# Designing an antibody Fv against an integron gene cassette protein

The target is an integron gene cassette protein from Hyphomicrobiales, possibly a single domain of it. The site spans strands and adjoining loops, where aromatic and aliphatic side chains lie among several aspartates.

Target sequence: MTNDIQTIDRKIAAFAVETFLKAGFLLGVNDGDTTTITRSRDAVAILSAMFTTDQDRLLVYRHCDNKYFGWVLFIYGNTGWDVINDYTGNIEGVMVAVGAYAQEFEPAAREC

Starting Fv: VH: EVQLLESGGGLVQPGGSLRLSCAASGFTISDHRMMWVRQAPGKGLEWVSGIGIAGGRTVYADSVKGRFTISRDNSKNTLYLQMNSLRAEDTAVYYCAYESFDFETGTRTDIWGQGTMVTVSS VL: DIQMTQSPSTLSASVGDRVTITCRASQSISSFLAWYQQKPGKAPKLLIYKASTLLSGVPSRFSGSGSGTEFTLTISSLQPDDFATYYCQQYGRYYTFGQGTKVEIK

Predicted starting complex, target first:
Amino acid sequence: MTNDIQTIDRKIAAFAVETFLKAGFLLGVNDGDTTTITRSRDAVAILSAMFTTDQDRLLVYRHCDNKYFGWVLFIYGNTGWDVINDYTGNIEGVMVAVGAYAQEFEPAAREC
Amino acid sequence: EVQLLESGGGLVQPGGSLRLSCAASGFTISDHRMMWVRQAPGKGLEWVSGIGIAGGRTVYADSVKGRFTISRDNSKNTLYLQMNSLRAEDTAVYYCAYESFDFETGTRTDIWGQGTMVTVSS
Amino acid sequence: DIQMTQSPSTLSASVGDRVTITCRASQSISSFLAWYQQKPGKAPKLLIYKASTLLSGVPSRFSGSGSGTEFTLTISSLQPDDFATYYCQQYGRYYTFGQGTKVEIK
Repeated sequence: MTNDIQTIDRKIAAFAVETFLKAGFLLGVNDGDTTTITRSRDAVAILSAMFTTDQDRLLVYRHCDNKYFGWVLFIYGNTGWDVINDYTGNIEGVMVAVGAYAQEFEPAAREC
Repeated sequence: EVQLLESGGGLVQPGGSLRLSCAASGFTISDHRMMWVRQAPGKGLEWVSGIGIAGGRTVYADSVKGRFTISRDNSKNTLYLQMNSLRAEDTAVYYCAYESFDFETGTRTDIWGQGTMVTVSS
Repeated sequence: DIQMTQSPSTLSASVGDRVTITCRASQSISSFLAWYQQKPGKAPKLLIYKASTLLSGVPSRFSGSGSGTEFTLTISSLQPDDFATYYCQQYGRYYTFGQGTKVEIK
């Protein structure tokens, strides 16, 4: 039961990481206290920095000028599909795809 | 310089409705998670509702679900709380608030309004 | 909802005393706990977040500790400005406040 929720959480977060990188962004990770990676394109390093606390804030930077652009907050231990807690409005284009992916898990978690 | 100012409180009968407003100045509310917190006279703080930056998420305390609606109008830089089917236990000072996180310094800050009083009484 | 229980509800203390307030969560909230100070007629002020991180400008006599389900706020040497009501708040899943602890002059 708990492992299934953690697996869904990680699948959604990993999809988000890959989707942002494919869109040309750089990423960082803040675990709720410490920023452990900044401005990276290395998906393996980014994901290895995640899942150390009950939340991660994925920091989004523009490739062209390395400037901070936005963030998405993941909160782990929910029903899996509800792991995307919030995000800045300027990354909505990417987050539409991430949200659609997350919804693929919704019926299994909410139905009797 | 950064301020939140609540308004729209007052005396209302049980079963009535009020809409609270929270006007922001010195910052843009669309960049922040916003919330309403209330405090009944002589009682503790109770979180009422929150609204996210994006993703359409609104959340409510069980005590107000189905009766209260949080919203915001970014063009007016204003947060709202629509309160319907009011009860005596909704009598409280209502605060609007937000938290700000600076990822550069790792610093978290809060800003709270001064509050607006809602009294539900026959 | 995650229930937050504070103790004591009221605490009488003198200037210079060491004051300890505890907060217990009904479920683990990791370290996602904040402490607020509120004085009469004022909005609450954030003192501590993530269980133990002091906000800039908060006096070093305040400290927080704990994780999981049990947390403490300590004032090492109570000052006149510290007579107030203190609330814990979890922010790991939605938000829930403890019922508060009033620190009064003895």

All structures and outcomes here are computed: each verdict rests on a predicted interface rather than an experiment. Numbering is sequential along each chain, not by an antibody scheme.

In the starting model, heavy-chain R33, I53 and A54 gather around target D86, while light-chain F32 rests against target D54 and Q55. Each mutant is made from, and compared with, the best design so far.

## Heavy-chain R33N and G52I, light-chain S30D and T53I

What happens when these four mutations are combined?

The modelled interaction gets weaker. Heavy-chain R33, in CDR-H1, forms a salt bridge with target D86 that neutral asparagine cannot keep. The other three positions originally only graze the target, so the lost charge is a plausible cause, but the mutant has no reliable pose to confirm it.

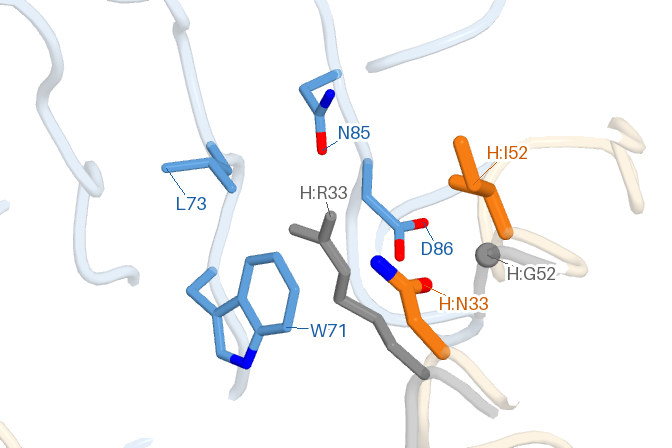
Heavy-chain R33N and G52I, laid onto the earlier pose near target N85 and D86, with old side chains gray, new ones orange and target residues blue. Only one of the repeated predictions is pictured each time, with dashes for its possible hydrogen bonds; the text goes by what most predictions agree on, which may be fewer bonds.

## Heavy-chain G52P, A54P and F103D, light-chain T53S

How do two prolines, an aspartate and a serine fare?

Predicted affinity is lower, and the pose is uncertain. Heavy-chain F103, in CDR-H3, lies against target L59 and Y68, a surface likely to suit a ring better than a charge. The prolines could also distort CDR-H2, whose backbone hydrogen-bonds to target D86 and Y87.

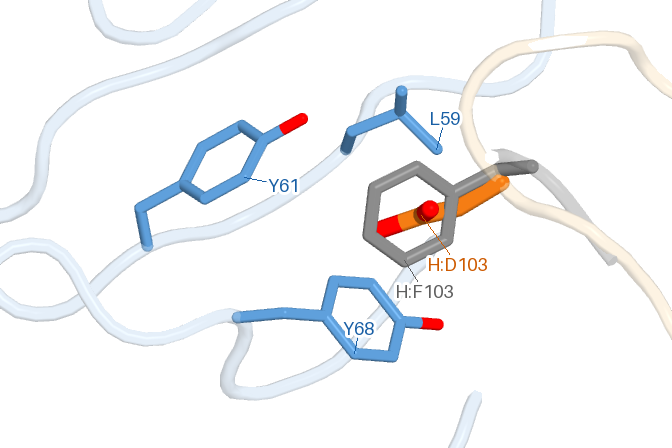
Heavy-chain F103D beside target L59, Y61 and Y68.

## Heavy-chain G52D, light-chain F32Y

What comes of an aspartate in CDR-H2 and a tyrosine in CDR-L1?

The pair weakens the modelled interaction. Heavy-chain G52 sits just within reach of target D86, so an aspartate there may be repelled. The tyrosine adds a hydroxyl near target D54 and Q55, but without a dependable pose its effect is unknown.

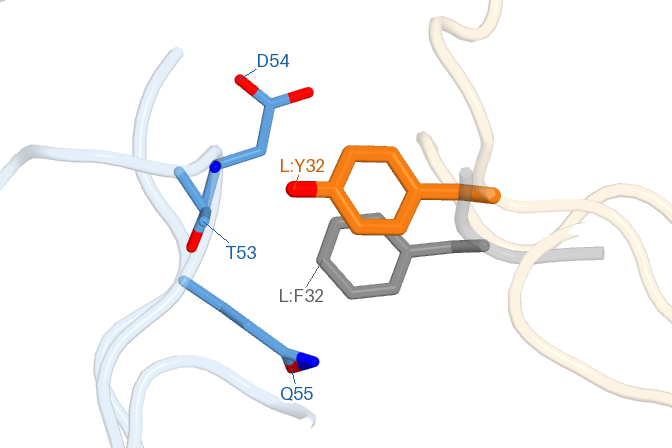
Light-chain F32Y, laid onto the earlier pose near target T53, D54 and Q55.

## Heavy-chain A54Q, light-chain F32A

What if one side chain grows while another shrinks?

Predicted affinity drops. Alanine removes the light-chain ring that meets target D54 and Q55, and glutamine puts a longer, polar group where heavy-chain A54 touches target Y87. Either could matter, as the mutant cannot be placed with confidence.

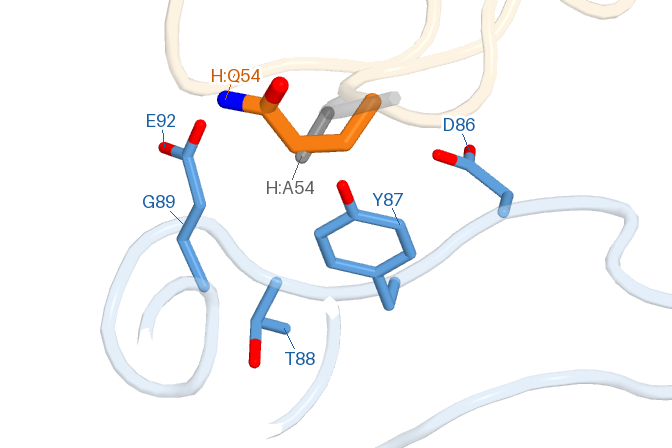
Heavy-chain A54Q near target D86, Y87 and T88.

## Heavy-chain I53K and F101N, light-chain F32T and G92F

How does the Fv respond to three polar replacements and a new ring in CDR-L3?

Its modelled interaction is weaker, with no clear pose. Originally, heavy-chain I53 nestles against target W71, D86 and T88, heavy-chain F101 against target N30, and light-chain F32 against target D54 and Q55. Replacing all three probably sacrifices useful packing.

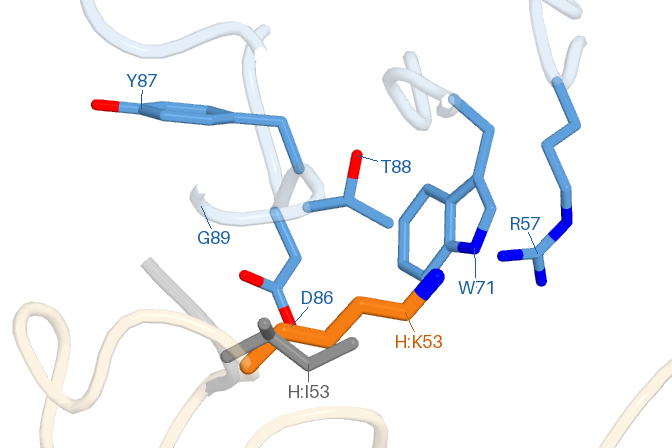
Heavy-chain I53K, laid onto the earlier pose near target W71, D86 and T88.

## Heavy-chain I53F, light-chain F32Y

What do these two aromatic replacements do?

They lower predicted affinity and leave the pose unresolved. Phenylalanine keeps heavy-chain position 53 hydrophobic, but a flat ring may fit beside target W71 less well than branched isoleucine. Light-chain F32Y again has a partner, so its share is unclear.

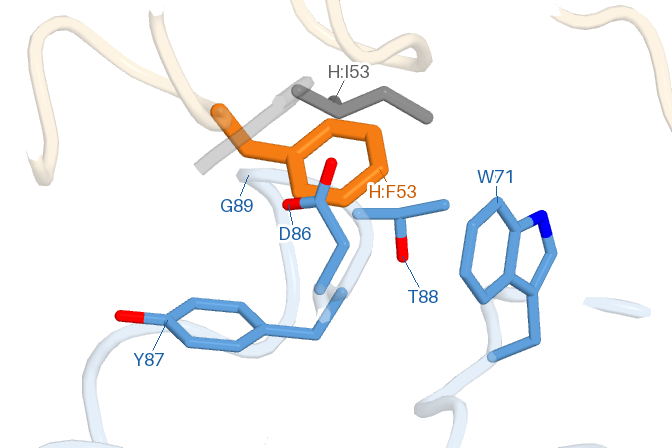
Heavy-chain I53F beside target W71, D86 and T88.

## Heavy-chain I53M, R57G and F103Y, light-chain S30L

Where do these mutations across three CDRs lead?

They lead to a weaker modelled interaction. Glycine cannot keep the salt bridge from heavy-chain R57, in CDR-H2, to target D82, and flexible methionine may pack differently against target W71. With no trustworthy pose, the tyrosine and leucine cannot be judged.

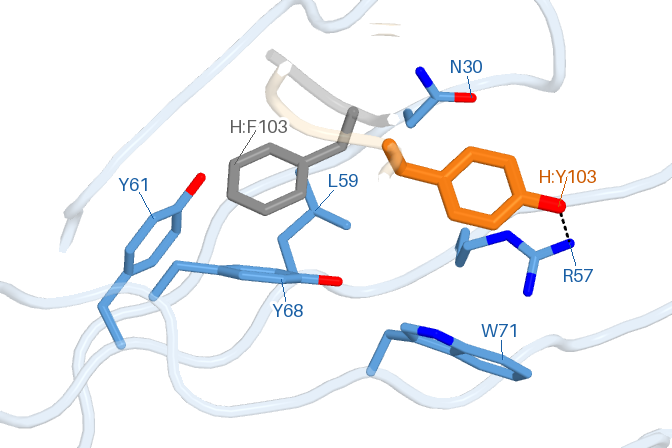
Heavy-chain F103Y among target N30, R57, L59 and Y68.

## Heavy-chain A54H and G55W

What happens when neighboring small residues in CDR-H2 become rings?

Predicted affinity falls. The backbone of heavy-chain A54 hydrogen-bonds to target D86 and Y87, and heavy-chain G55 skims target Y87. Losing the flexible glycine while adding two rings might reshape this loop, though the mutant's placement is too uncertain to tell.

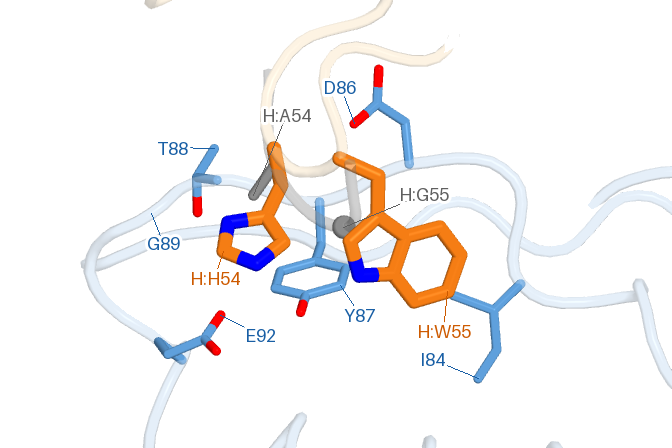
Heavy-chain A54H and G55W near target I84, D86 and Y87.

## Heavy-chain R33Y and A54L

How do tyrosine and leucine fare at these positions?

The modelled interaction weakens, and no convincing pose emerges. Tyrosine can donate a hydrogen bond, as heavy-chain R33 does to target N85, but has no positive charge for target D86. The effect of leucine beside target Y87 cannot be separated from that loss.

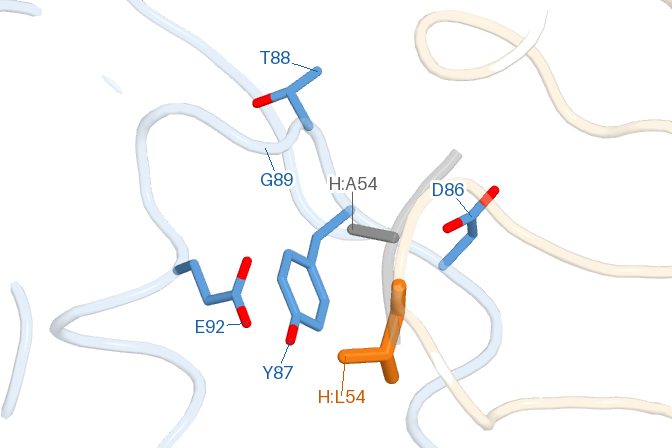
Heavy-chain A54L near target D86, Y87 and T88.

## Heavy-chain R33N, A54Y and R57N, light-chain S30N

What follows from three asparagines and a tyrosine?

This mutant has lower predicted affinity. It gives up the heavy-chain arginines that pair with target D86 and D82. The pose is unreliable, but less positive charge facing an acidic surface is a reasonable explanation.

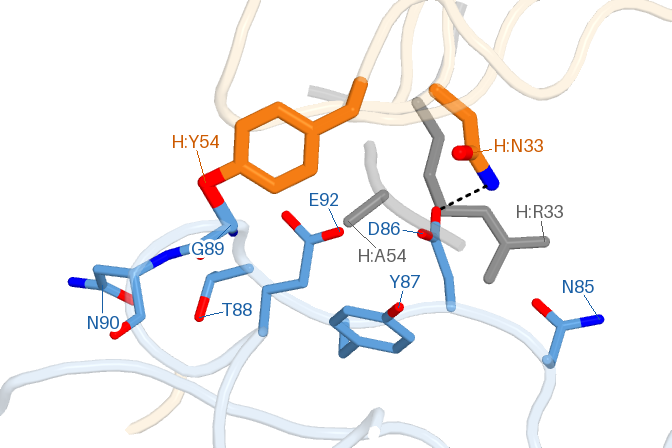
Heavy-chain A54Y and R33N around target N85, D86 and Y87.

## Heavy-chain F103A, light-chain R93I

What if both CDR3 loops change together?

The modelled interaction gets weaker, with no settled pose. Alanine lacks the ring that covers target L59 and Y68. Isoleucine cannot reproduce the hydrogen bonds from light-chain R93 to target N78 and the backbone of target G77. Both losses may contribute.

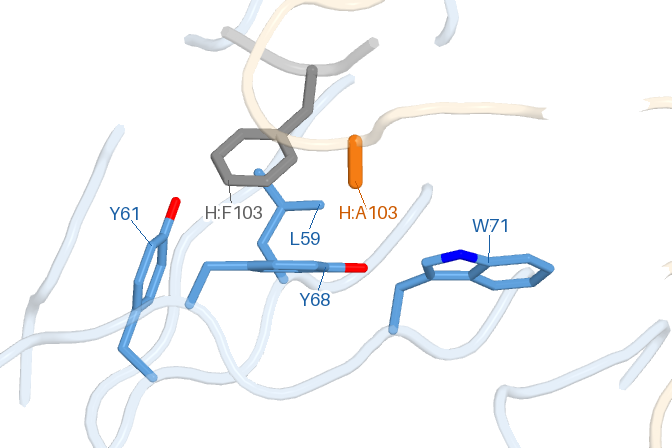
Heavy-chain F103A beside target L59, Y68 and W71.

## Heavy-chain G52K, light-chain F32W

What comes of a lysine in CDR-H2 and a tryptophan in CDR-L1?

Predicted affinity is much higher, and this becomes the best design so far. Where glycine hardly reached the target, heavy-chain K52 lies along target N85 and D86 and hydrogen-bonds to the N85 backbone. Its charge probably suits this acidic spot. Light-chain W32 packs against target G32 and Q55 and hydrogen-bonds to target D54, which a phenylalanine ring cannot do.

Elsewhere, light-chain R93 gains a hydrogen bond to the backbone of target Y76. Heavy-chain A54 loses its backbone bond to target Y87, and heavy-chain R57 its salt bridge to target D82. Both mutations carry forward, with their separate effects unknown.

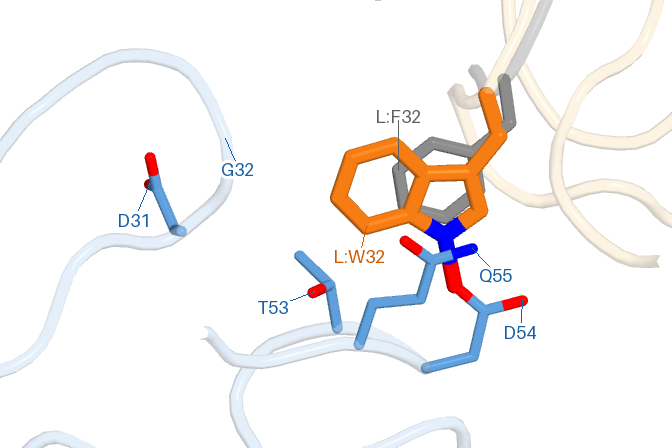
Light-chain F32W beside target G32, D54 and Q55.

## Heavy-chain A54S and R57Y, light-chain T53A and Y91N

How does this design respond to two more mutations in each chain?

Its modelled interaction becomes far weaker, so none is kept. Light-chain T53, in CDR-L2, now hydrogen-bonds to target D33, and alanine removes its hydroxyl. Serine adds polarity beside target Y87, while the other two positions make only glancing contact beforehand. Without a credible pose, the size of the drop is unexplained.

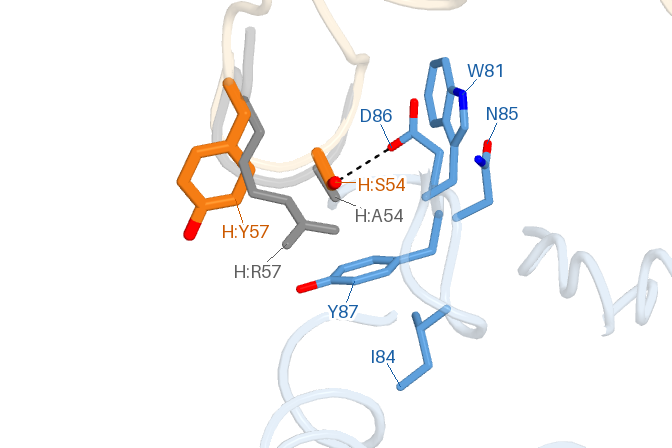
Heavy-chain A54S and R57Y near target I84, N85, D86 and Y87.

## Heavy-chain A54I, light-chain S30F

What do two larger hydrophobic side chains do here?

They raise predicted affinity, and both join the best design so far. Heavy-chain I54 retains the backbone hydrogen bond to target D86 and packs against that residue as well as target Y87. Light-chain F30, in CDR-L1, rests on target T53 and D54, which serine only brushed. Light-chain K50 also gains a salt bridge to target D33. Fuller packing at either position may explain the gain.

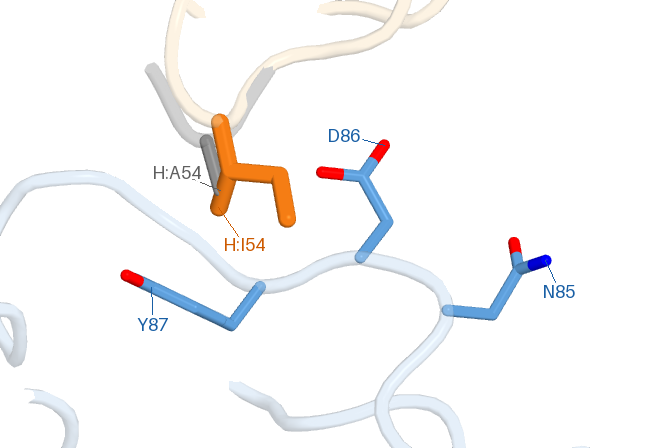
Heavy-chain A54I beside target N85, D86 and Y87.

## Heavy-chain R33H, light-chain Y49R

What if CDR-H1 loses an arginine and the light-chain framework gains one?

Predicted affinity is much lower, and the mutant is set aside. Heavy-chain H33 scarcely reaches target D86, losing both that salt bridge and the hydrogen bond to target N85. Light-chain R49 forms a salt bridge with target D33, where tyrosine only packed. However, light-chain K50 loses its own bridge to that aspartate and its contacts with target D31 and G32. The new pairing seems merely to replace an old one, leaving the heavy-chain loss uncompensated.

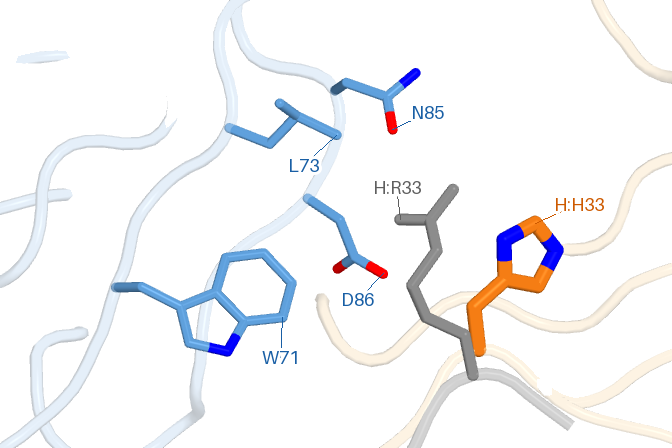
Heavy-chain R33H near target W71, N85 and D86.

## Heavy-chain I54A, R57S and F103Y, light-chain W32R

Where does a return to alanine lead, alongside serine, tyrosine and arginine?

The modelled interaction gets stronger, and all four mutations carry forward. Light-chain R32 keeps tryptophan's packing against target G32 and Q55 and turns the hydrogen bond with target D54 into a salt bridge. It also hydrogen-bonds to target T53 and the backbone of target D31, so its long, positive side chain appears well matched to these acidic loops.

Heavy-chain F103 lay against target Y68 and W71, whereas the tyrosine meets target N30, R57, L59 and Y68 and hydrogen-bonds to target R57. Heavy-chain A54 keeps its backbone bond to target D86, and heavy-chain S57 gives up only marginal contacts. Heavy-chain F101 and light-chain Y49 lose their packing on target N30 and D33, respectively. No single mutation can be given the credit.

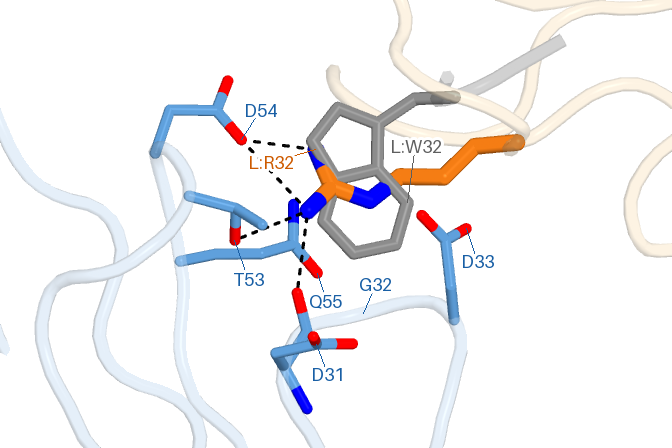
Light-chain W32R among target D31, G32, T53, D54 and Q55.

## Heavy-chain A54L, light-chain K50G

How do a leucine in CDR-H2 and a glycine in CDR-L2 fare?

Predicted affinity falls sharply, and neither is kept. Glycine removes the packing and hydrogen bond between light-chain K50 and target D33. Heavy-chain L54 contacts target D86 and Y87 much as isoleucine did, which makes the missing lysine the likelier cause. Still, heavy-chain R33 loses its packing on target D86, so leucine may contribute.

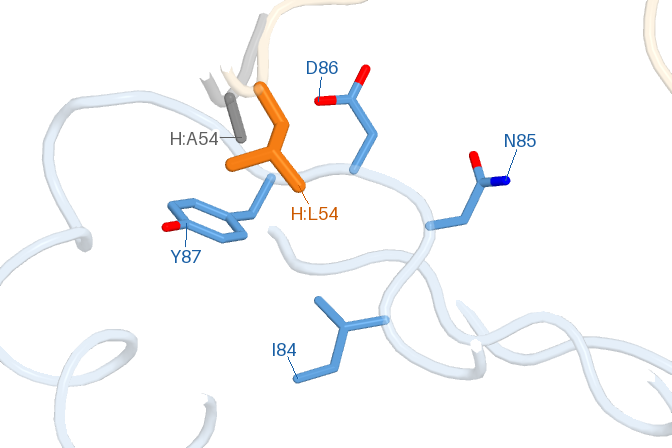
Heavy-chain A54L beside target N85, D86 and Y87.

## The resulting design

The best design overall carries heavy-chain G52K, R57S and F103Y with light-chain S30F and F32R. Its predicted affinity is far higher than that of the starting Fv, and its interface is modelled with moderate confidence.

Final Fv: VH: EVQLLESGGGLVQPGGSLRLSCAASGFTISDHRMMWVRQAPGKGLEWVSGIKIAGGSTVYADSVKGRFTISRDNSKNTLYLQMNSLRAEDTAVYYCAYESFDYETGTRTDIWGQGTMVTVSS VL: DIQMTQSPSTLSASVGDRVTITCRASQSIFSRLAWYQQKPGKAPKLLIYKASTLLSGVPSRFSGSGSGTEFTLTISSLQPDDFATYYCQQYGRYYTFGQGTKVEIK

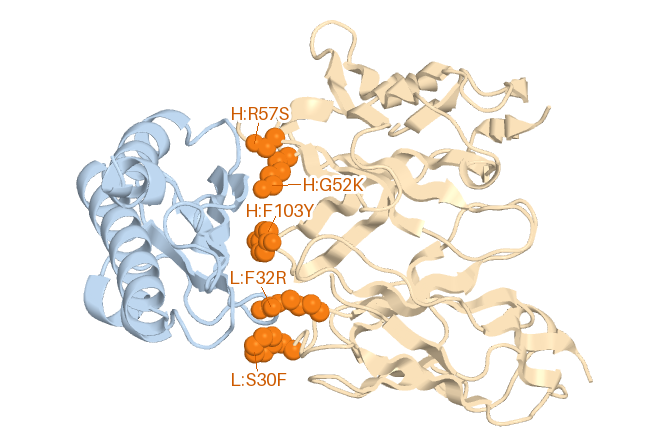
The whole final complex, with the target pale blue, the binder pale orange and side chains that differ from the start as orange spheres.

## What does this target want from a binder?

The predictions favor positive, hydrogen-bonding side chains facing the target's aspartates. Heavy-chain R33 and K52 engage target N85 and D86, light-chain R32 and R93 pair with target D54, and light-chain K50 holds target D33.

Around these, they favor well-fitted packing: branched heavy-chain I53 against target W71, aromatic light-chain F30 against target T53 and D54, and heavy-chain Y103 against target L59 and Y68, with a hydrogen bond to target R57. One acidic residue also takes part, as heavy-chain E104 pairs with target R39. Heavy-chain position 54 supplies a backbone hydrogen bond to target D86, and both alanine and isoleucine appear there in improved designs.

The predictions argue against replacing heavy-chain R33 or I53, stripping light-chain K50 or R93 of their charge, removing the ring at heavy-chain position 103, or putting proline or aspartate at heavy-chain position 52. Because every mutant combines mutations, each of these preferences remains an inference.